Engineer: The target is a nuclease from Siphonobacter, possibly a single domain of it: MAARLASNLLIENLKQEVNGLLYTSESDAPFEVNALPEWQEETPPEAEALRTLLGLEADVPVKIQKIESFFRPLLKTYDWFGEEENQTVERYQQLKSFVATQLTKPQVYRVGEVEIDIYIVGQSVDGPWVSLKTKATETE

The starting design is an 86-residue minibinder: NKKKKKKKKEKLIERLINIIKEVIEILKMLREGKGKKSKARRMLKRLIHRFGRLYKKMRKRGDSEFIEFAERFFEFLKRLAKKLSQ

How does it sit?

Analyst: All structures here are model-generated, and binding effects are predicted from them rather than measured. The binder's second helix lays basic side chains against an acidic surface: Arg41 pairs with target Glu84, Lys45 with Glu85, Arg46 with Asp28, and Arg53 with Glu26, Glu138 and Glu140. Binder Ile48 joins Lys78, Ala81 and Lys82 of the third helix around target Trp80.

Engineer: How would you classify Arg46Leu, Lys57Glu and Lys78Gly together?

Analyst: Strongly affinity-reducing in the prediction, with no reliable pose. The original residues met target Asp28, Glu140 and Trp80, respectively. Removing a salt bridge and putting an acid beside Glu140 probably both hurt.

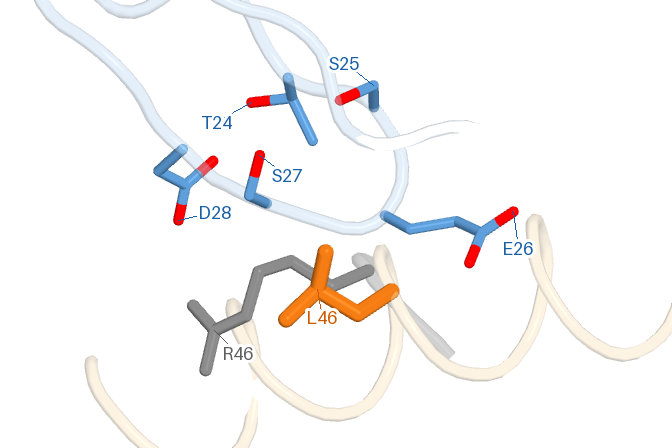
Arg46Leu overlaid on the earlier pose near target Asp28, with the old side chain gray, the new orange and target residues blue. Throughout, dashed lines are the polar contacts of just the one model drawn; some don't hold up in repeat predictions, and the text doesn't count them.

Engineer: Does Lys45Glu with Ile48Thr favour or disfavour binding?

Analyst: It heavily disfavours predicted binding, leaving the placement uncertain. Glutamate would likely repel the lysine's former partner, target Glu85, while threonine offers target Trp80 less hydrophobic surface.

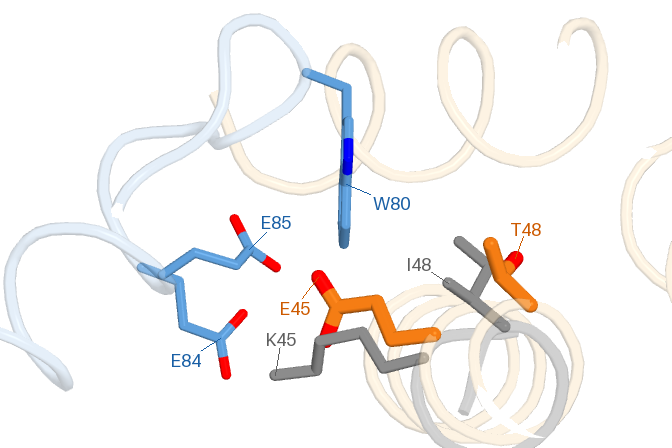
Lys45Glu and Ile48Thr overlaid on the earlier pose near target Trp80 and Glu85.

Engineer: Should Arg41Asn, Lys45Met and Arg53Val keep, gain or lose binding?

Analyst: They are expected to lose a great deal, and no convincing complex emerges. These swaps remove the charges that paired with target Glu84, Glu85 and the cluster around Glu138, so the blame cannot be divided.

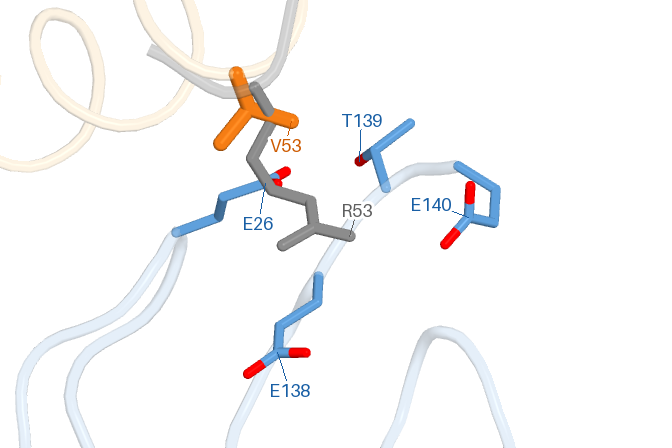
Arg53Val overlaid on the earlier pose near target Glu26, Glu138 and Glu140.

Engineer: Classify Ile48Trp with Arg50Lys.

Analyst: Affinity-enhancing, as modelled. Binder position 48 trades target Trp80 for Tyr78, perhaps through the larger ring's reach, while lysine preserves the contact with target Glu26. Binder Lys78 leaves Trp80, but Lys45 now rests against it, Ser85 hydrogen-bonds to its backbone, and Arg42 bonds to target Thr24. Neither swap is isolated, and both carry forward in the best design so far.

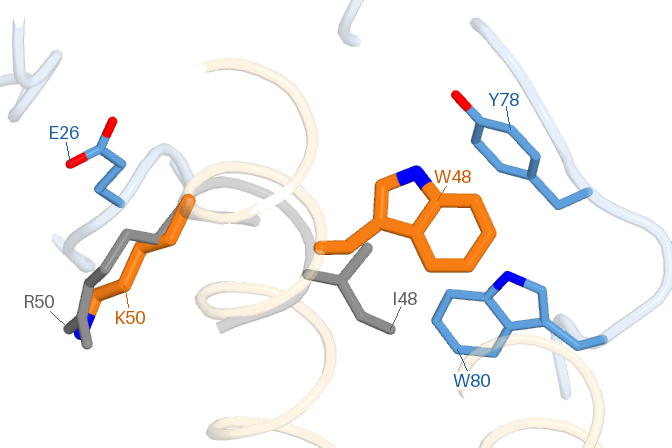
Ile48Trp and Arg50Lys with target Glu26, Tyr78 and Trp80.

Engineer: On that background, do Arg42Ile, Lys50Arg and Arg53Lys favour binding?

Analyst: They are predicted to disfavour it sharply, with no dependable pose. Isoleucine cannot reproduce Arg42's bonds to target Thr24 and Asp28, and lysine may not span target Glu26 and Glu138 as arginine's broad tip does.

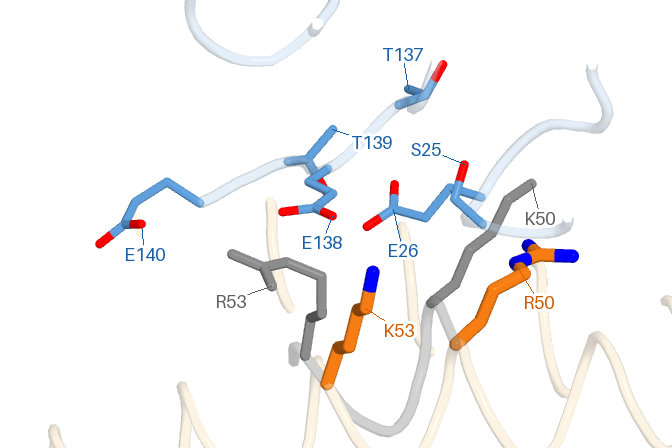
Arg53Lys and Lys50Arg near target Glu26 and Glu138.

Engineer: What is expected of Ser38Tyr, His49Asp and Ala81Leu?

Analyst: A large predicted loss of binding, without a settled pose. Binder Ser38 had no steady partner, Ala81 touched target Trp80, and His49 lay along target Thr24 to Glu26. Aspartate beside that glutamate plausibly causes repulsion.

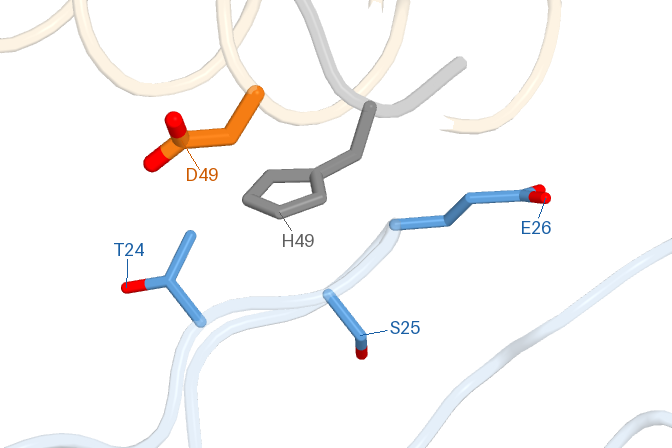
His49Asp beside target Thr24, Ser25 and Glu26.

Engineer: Which class does Arg15Gln with Ala81Met fall into?

Analyst: Strongly affinity-reducing by computation, with the docking unresolved. Arg15, on the binder's first helix, touched target Thr139 and bonded to the backbone of Glu140. Glutamine may fall short, although methionine simultaneously adds bulk beside target Trp80.

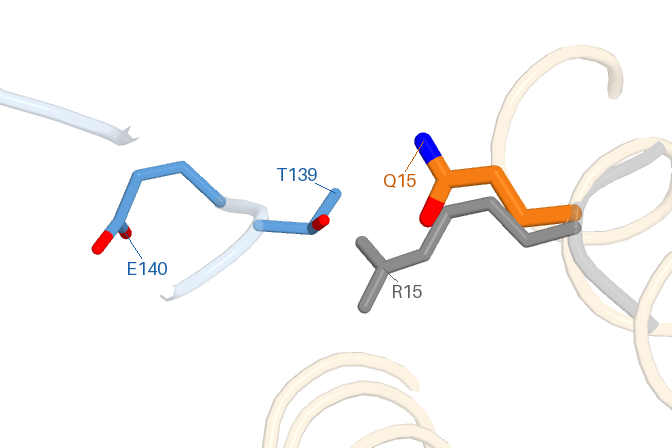
Arg15Gln overlaid on the earlier pose near target Thr139 and Glu140.

Engineer: Comment on Arg42Val with His49Arg.

Analyst: The pair greatly disfavours modelled binding. Valine only grazes target Asp28, giving up that salt bridge and the bond to Thr24. The new arginine keeps target Ser25 and reaches the backbone of Pro73, but abandons Thr24 and Glu26. Binder Lys45 also leaves target Trp80.

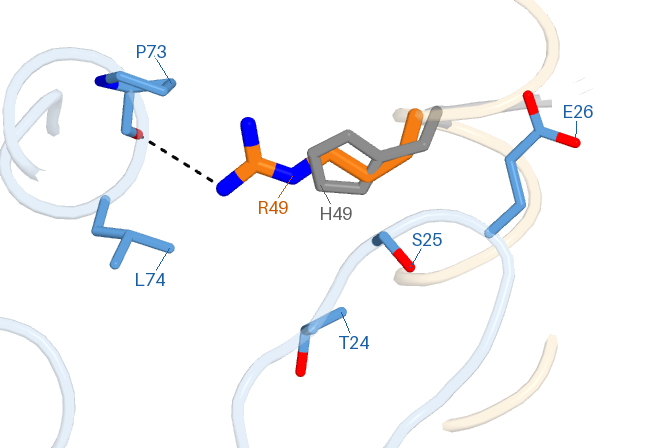
His49Arg with target Ser25 and Pro73.

Engineer: Would Arg46Gln, Arg53Lys and Lys57Arg keep, gain or lose binding?

Analyst: They are predicted to lose much of it. Glutamine reduces the salt bridge with target Asp28 to a hydrogen bond, and lysine holds target Glu26 but drops Glu138. Binder Arg57 adds a bond to the backbone of target Glu140, apparently too little compensation.

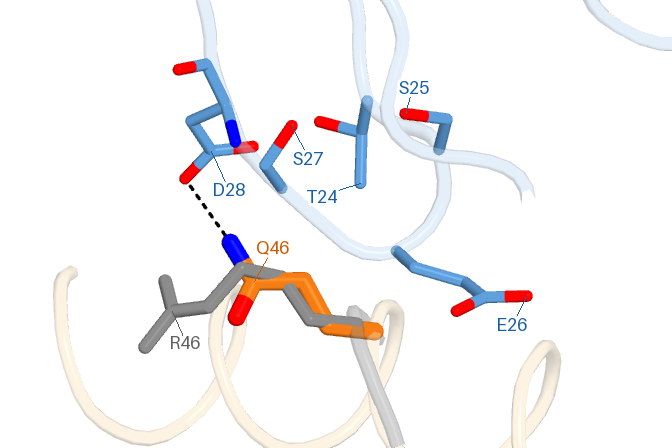
Arg46Gln beside target Glu26, Ser27 and Asp28.

Engineer: Classify Lys45Met, Trp48Ile and Ala81Met.

Analyst: Affinity-enhancing in the prediction. Binder Met45 adds target Phe81 to the Trp80 and Glu85 contacts that lysine made, and Met81 reaches Glu85 as well as Trp80. The restored Ile48 returns from target Tyr78 to Trp80. Binder Lys78 regains Trp80 and Ser38 bonds to target Glu84, though binder Ser85 loses its bond to the Trp80 backbone. Flexible, nonpolar methionines probably fit well around the aromatic rings. All three swaps enter the best design so far.

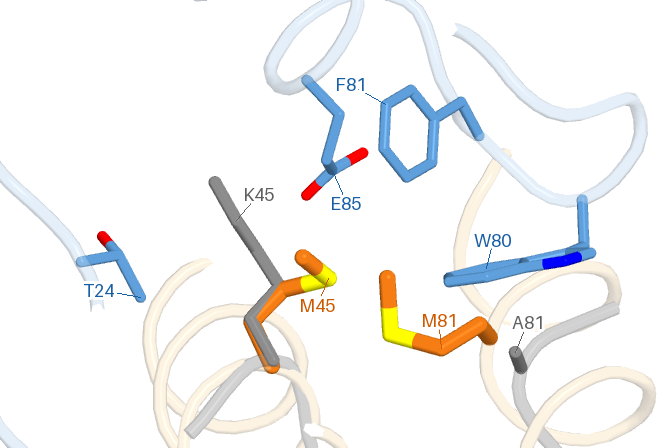
Lys45Met and Ala81Met with target Trp80, Phe81 and Glu85.

Engineer: From there, do Lys11Arg, Lys50Arg and Glu65Ala favour binding?

Analyst: They disfavour it in the model. Binder positions 11 and 65 have no steady partner before or after, and either residue at 50 touches target Glu26. The contacts do not explain the decline.

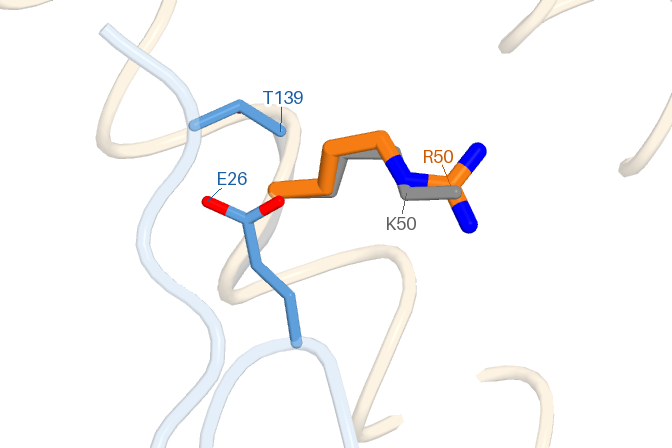
Lys50Arg near target Glu26 and Thr139.

Engineer: What happens to binding with Lys36Asn and His49Lys?

Analyst: It is expected to stay about level, and neither swap is retained. Binder loop position 36 has no steady contact either way. Lysine at 49 keeps only target Ser25, suggesting that histidine's wider contacts are replaceable, perhaps by favourable charge.

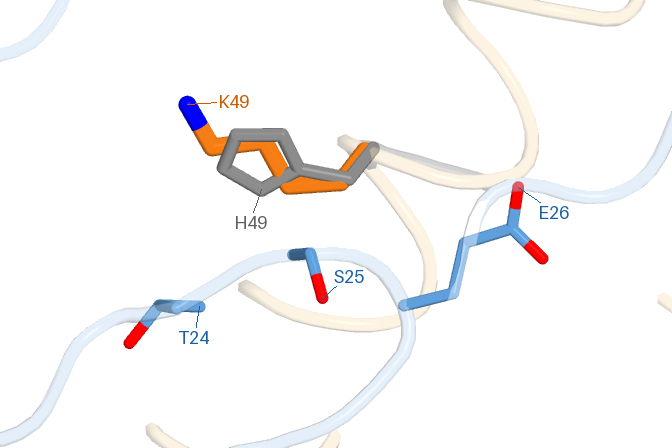
His49Lys beside target Thr24, Ser25 and Glu26.

Engineer: How do you class Met45Glu, Arg46His and Arg53Gln?

Analyst: Severely affinity-reducing, as computed, with no trustworthy pose. An acid replaces methionine against target Trp80, Phe81 and Glu85, while the other swaps likely forfeit salt bridges to target Asp28, Glu26 and Glu138.

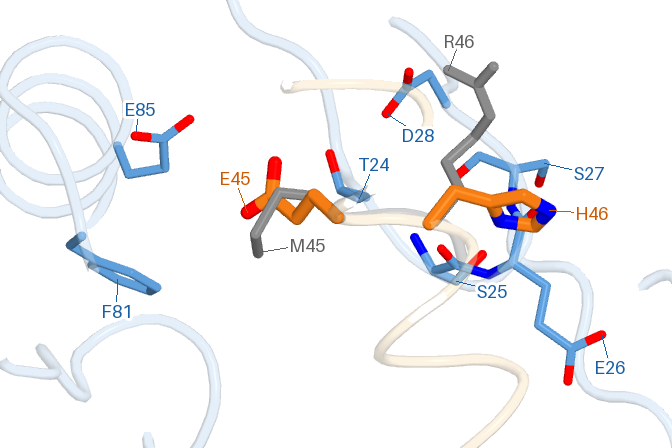
Met45Glu and Arg46His overlaid on the earlier pose near target Asp28, Phe81 and Glu85.

Engineer: Does Lys11Arg with Leu16Ile favour or disfavour binding?

Analyst: Neither, by prediction, so the best design so far stands. These first-helix positions have no steady target contact before or after. Elsewhere, binder Arg15 gains a hydrogen bond to target Thr139 while Ser38 loses its bond to target Glu84.

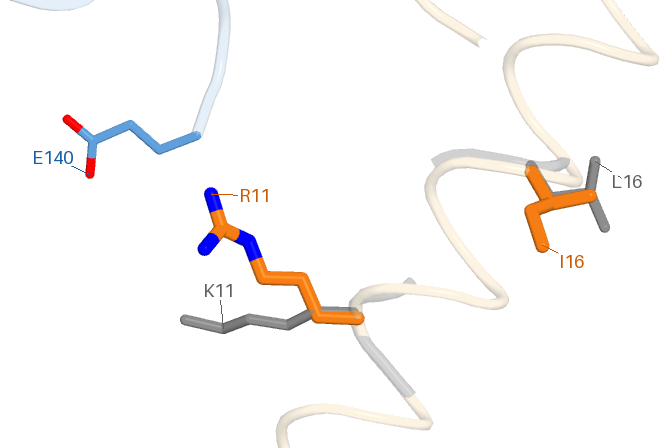
Lys11Arg and Leu16Ile with target Glu140.

Engineer: Are Arg53Phe, Lys57Glu and Met81Gln likely to keep, gain or lose binding?

Analyst: A heavy loss is predicted, and the binder finds no clear seat. Phenylalanine cannot form salt bridges with target Glu26 and Glu138, glutamate would face target Glu140, and glutamine probably suits target Trp80 less than methionine does.

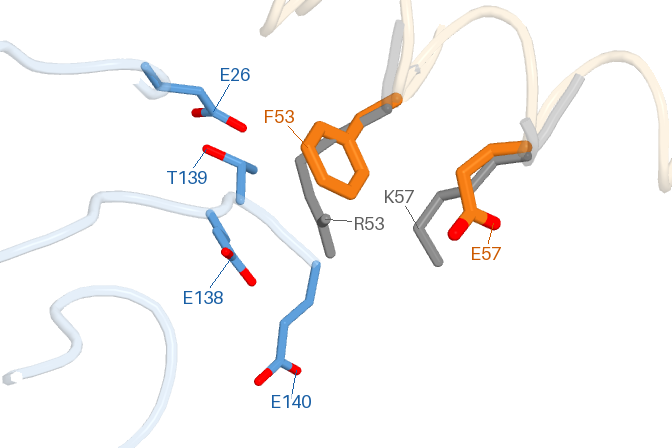
Arg53Phe and Lys57Glu overlaid on the earlier pose near target Glu26, Glu138 and Glu140.

Engineer: Classify Arg41Glu, Arg53Val and Ser85Asn.

Analyst: Strongly affinity-reducing in the model, with no credible placement. Binder Ser85 only brushed the target's Trp80 loop. Likelier causes are the reversed charge facing target Glu84 and Glu85 and the removal of Arg53's salt bridges.

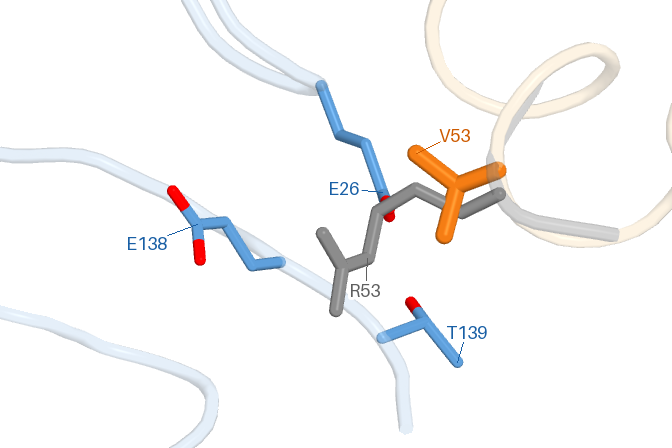
Arg53Val overlaid on the earlier pose near target Glu26, Glu138 and Thr139.

Engineer: Comment on Arg41Asn with Lys50Asn.

Analyst: The pair strongly disfavours predicted binding. Asn41 merely skims target Glu85, where arginine bridged both Glu84 and Glu85. Asn50 still touches target Glu26 but carries no charge. Binder Ser38, Met45 and His49 also shed contacts, and a new bond from Arg15 to the backbone of target Thr139 seems not to compensate.

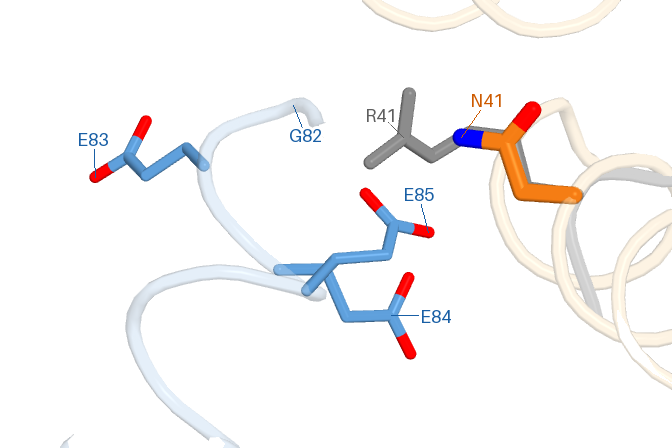
Arg41Asn near target Glu84 and Glu85.

Engineer: Which design is best overall?

Analyst: The one carrying Lys45Met, Arg50Lys and Ala81Met, which has a confidently modelled interface and is predicted to bind far better than the start: NKKKKKKKKEKLIERLINIIKEVIEILKMLREGKGKKSKARRMLMRLIHKFGRLYKKMRKRGDSEFIEFAERFFEFLKRLMKKLSQ

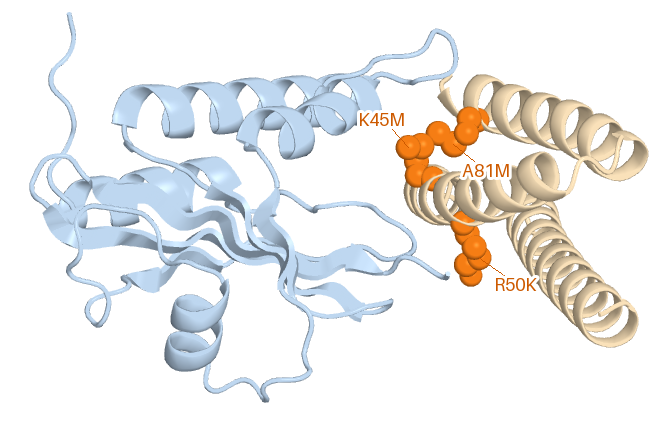
The final complex, with the target pale blue, the binder pale orange and side chains differing from the start as orange spheres.

Engineer: What does this target want from a binder?

Analyst: The predictions favour positive charge along its acidic surface and nonpolar packing around its Trp80 and Phe81. Binder Arg41 and Arg42 engage target Glu84, Arg46 pairs with Asp28, Arg53 spans Glu26 and Glu138, and Arg15 holds the backbone of Glu140. Methionines at binder positions 45 and 81, together with Ile48, cover the aromatic patch. Lysine serves at 50 and 57, and position 49 appears to accept histidine or lysine.

The predictions argue against adding acids to this face or replacing those arginines, even with lysine at 53. Every design that does either fares far worse, although the swaps come in groups, so each one's share remains an inference.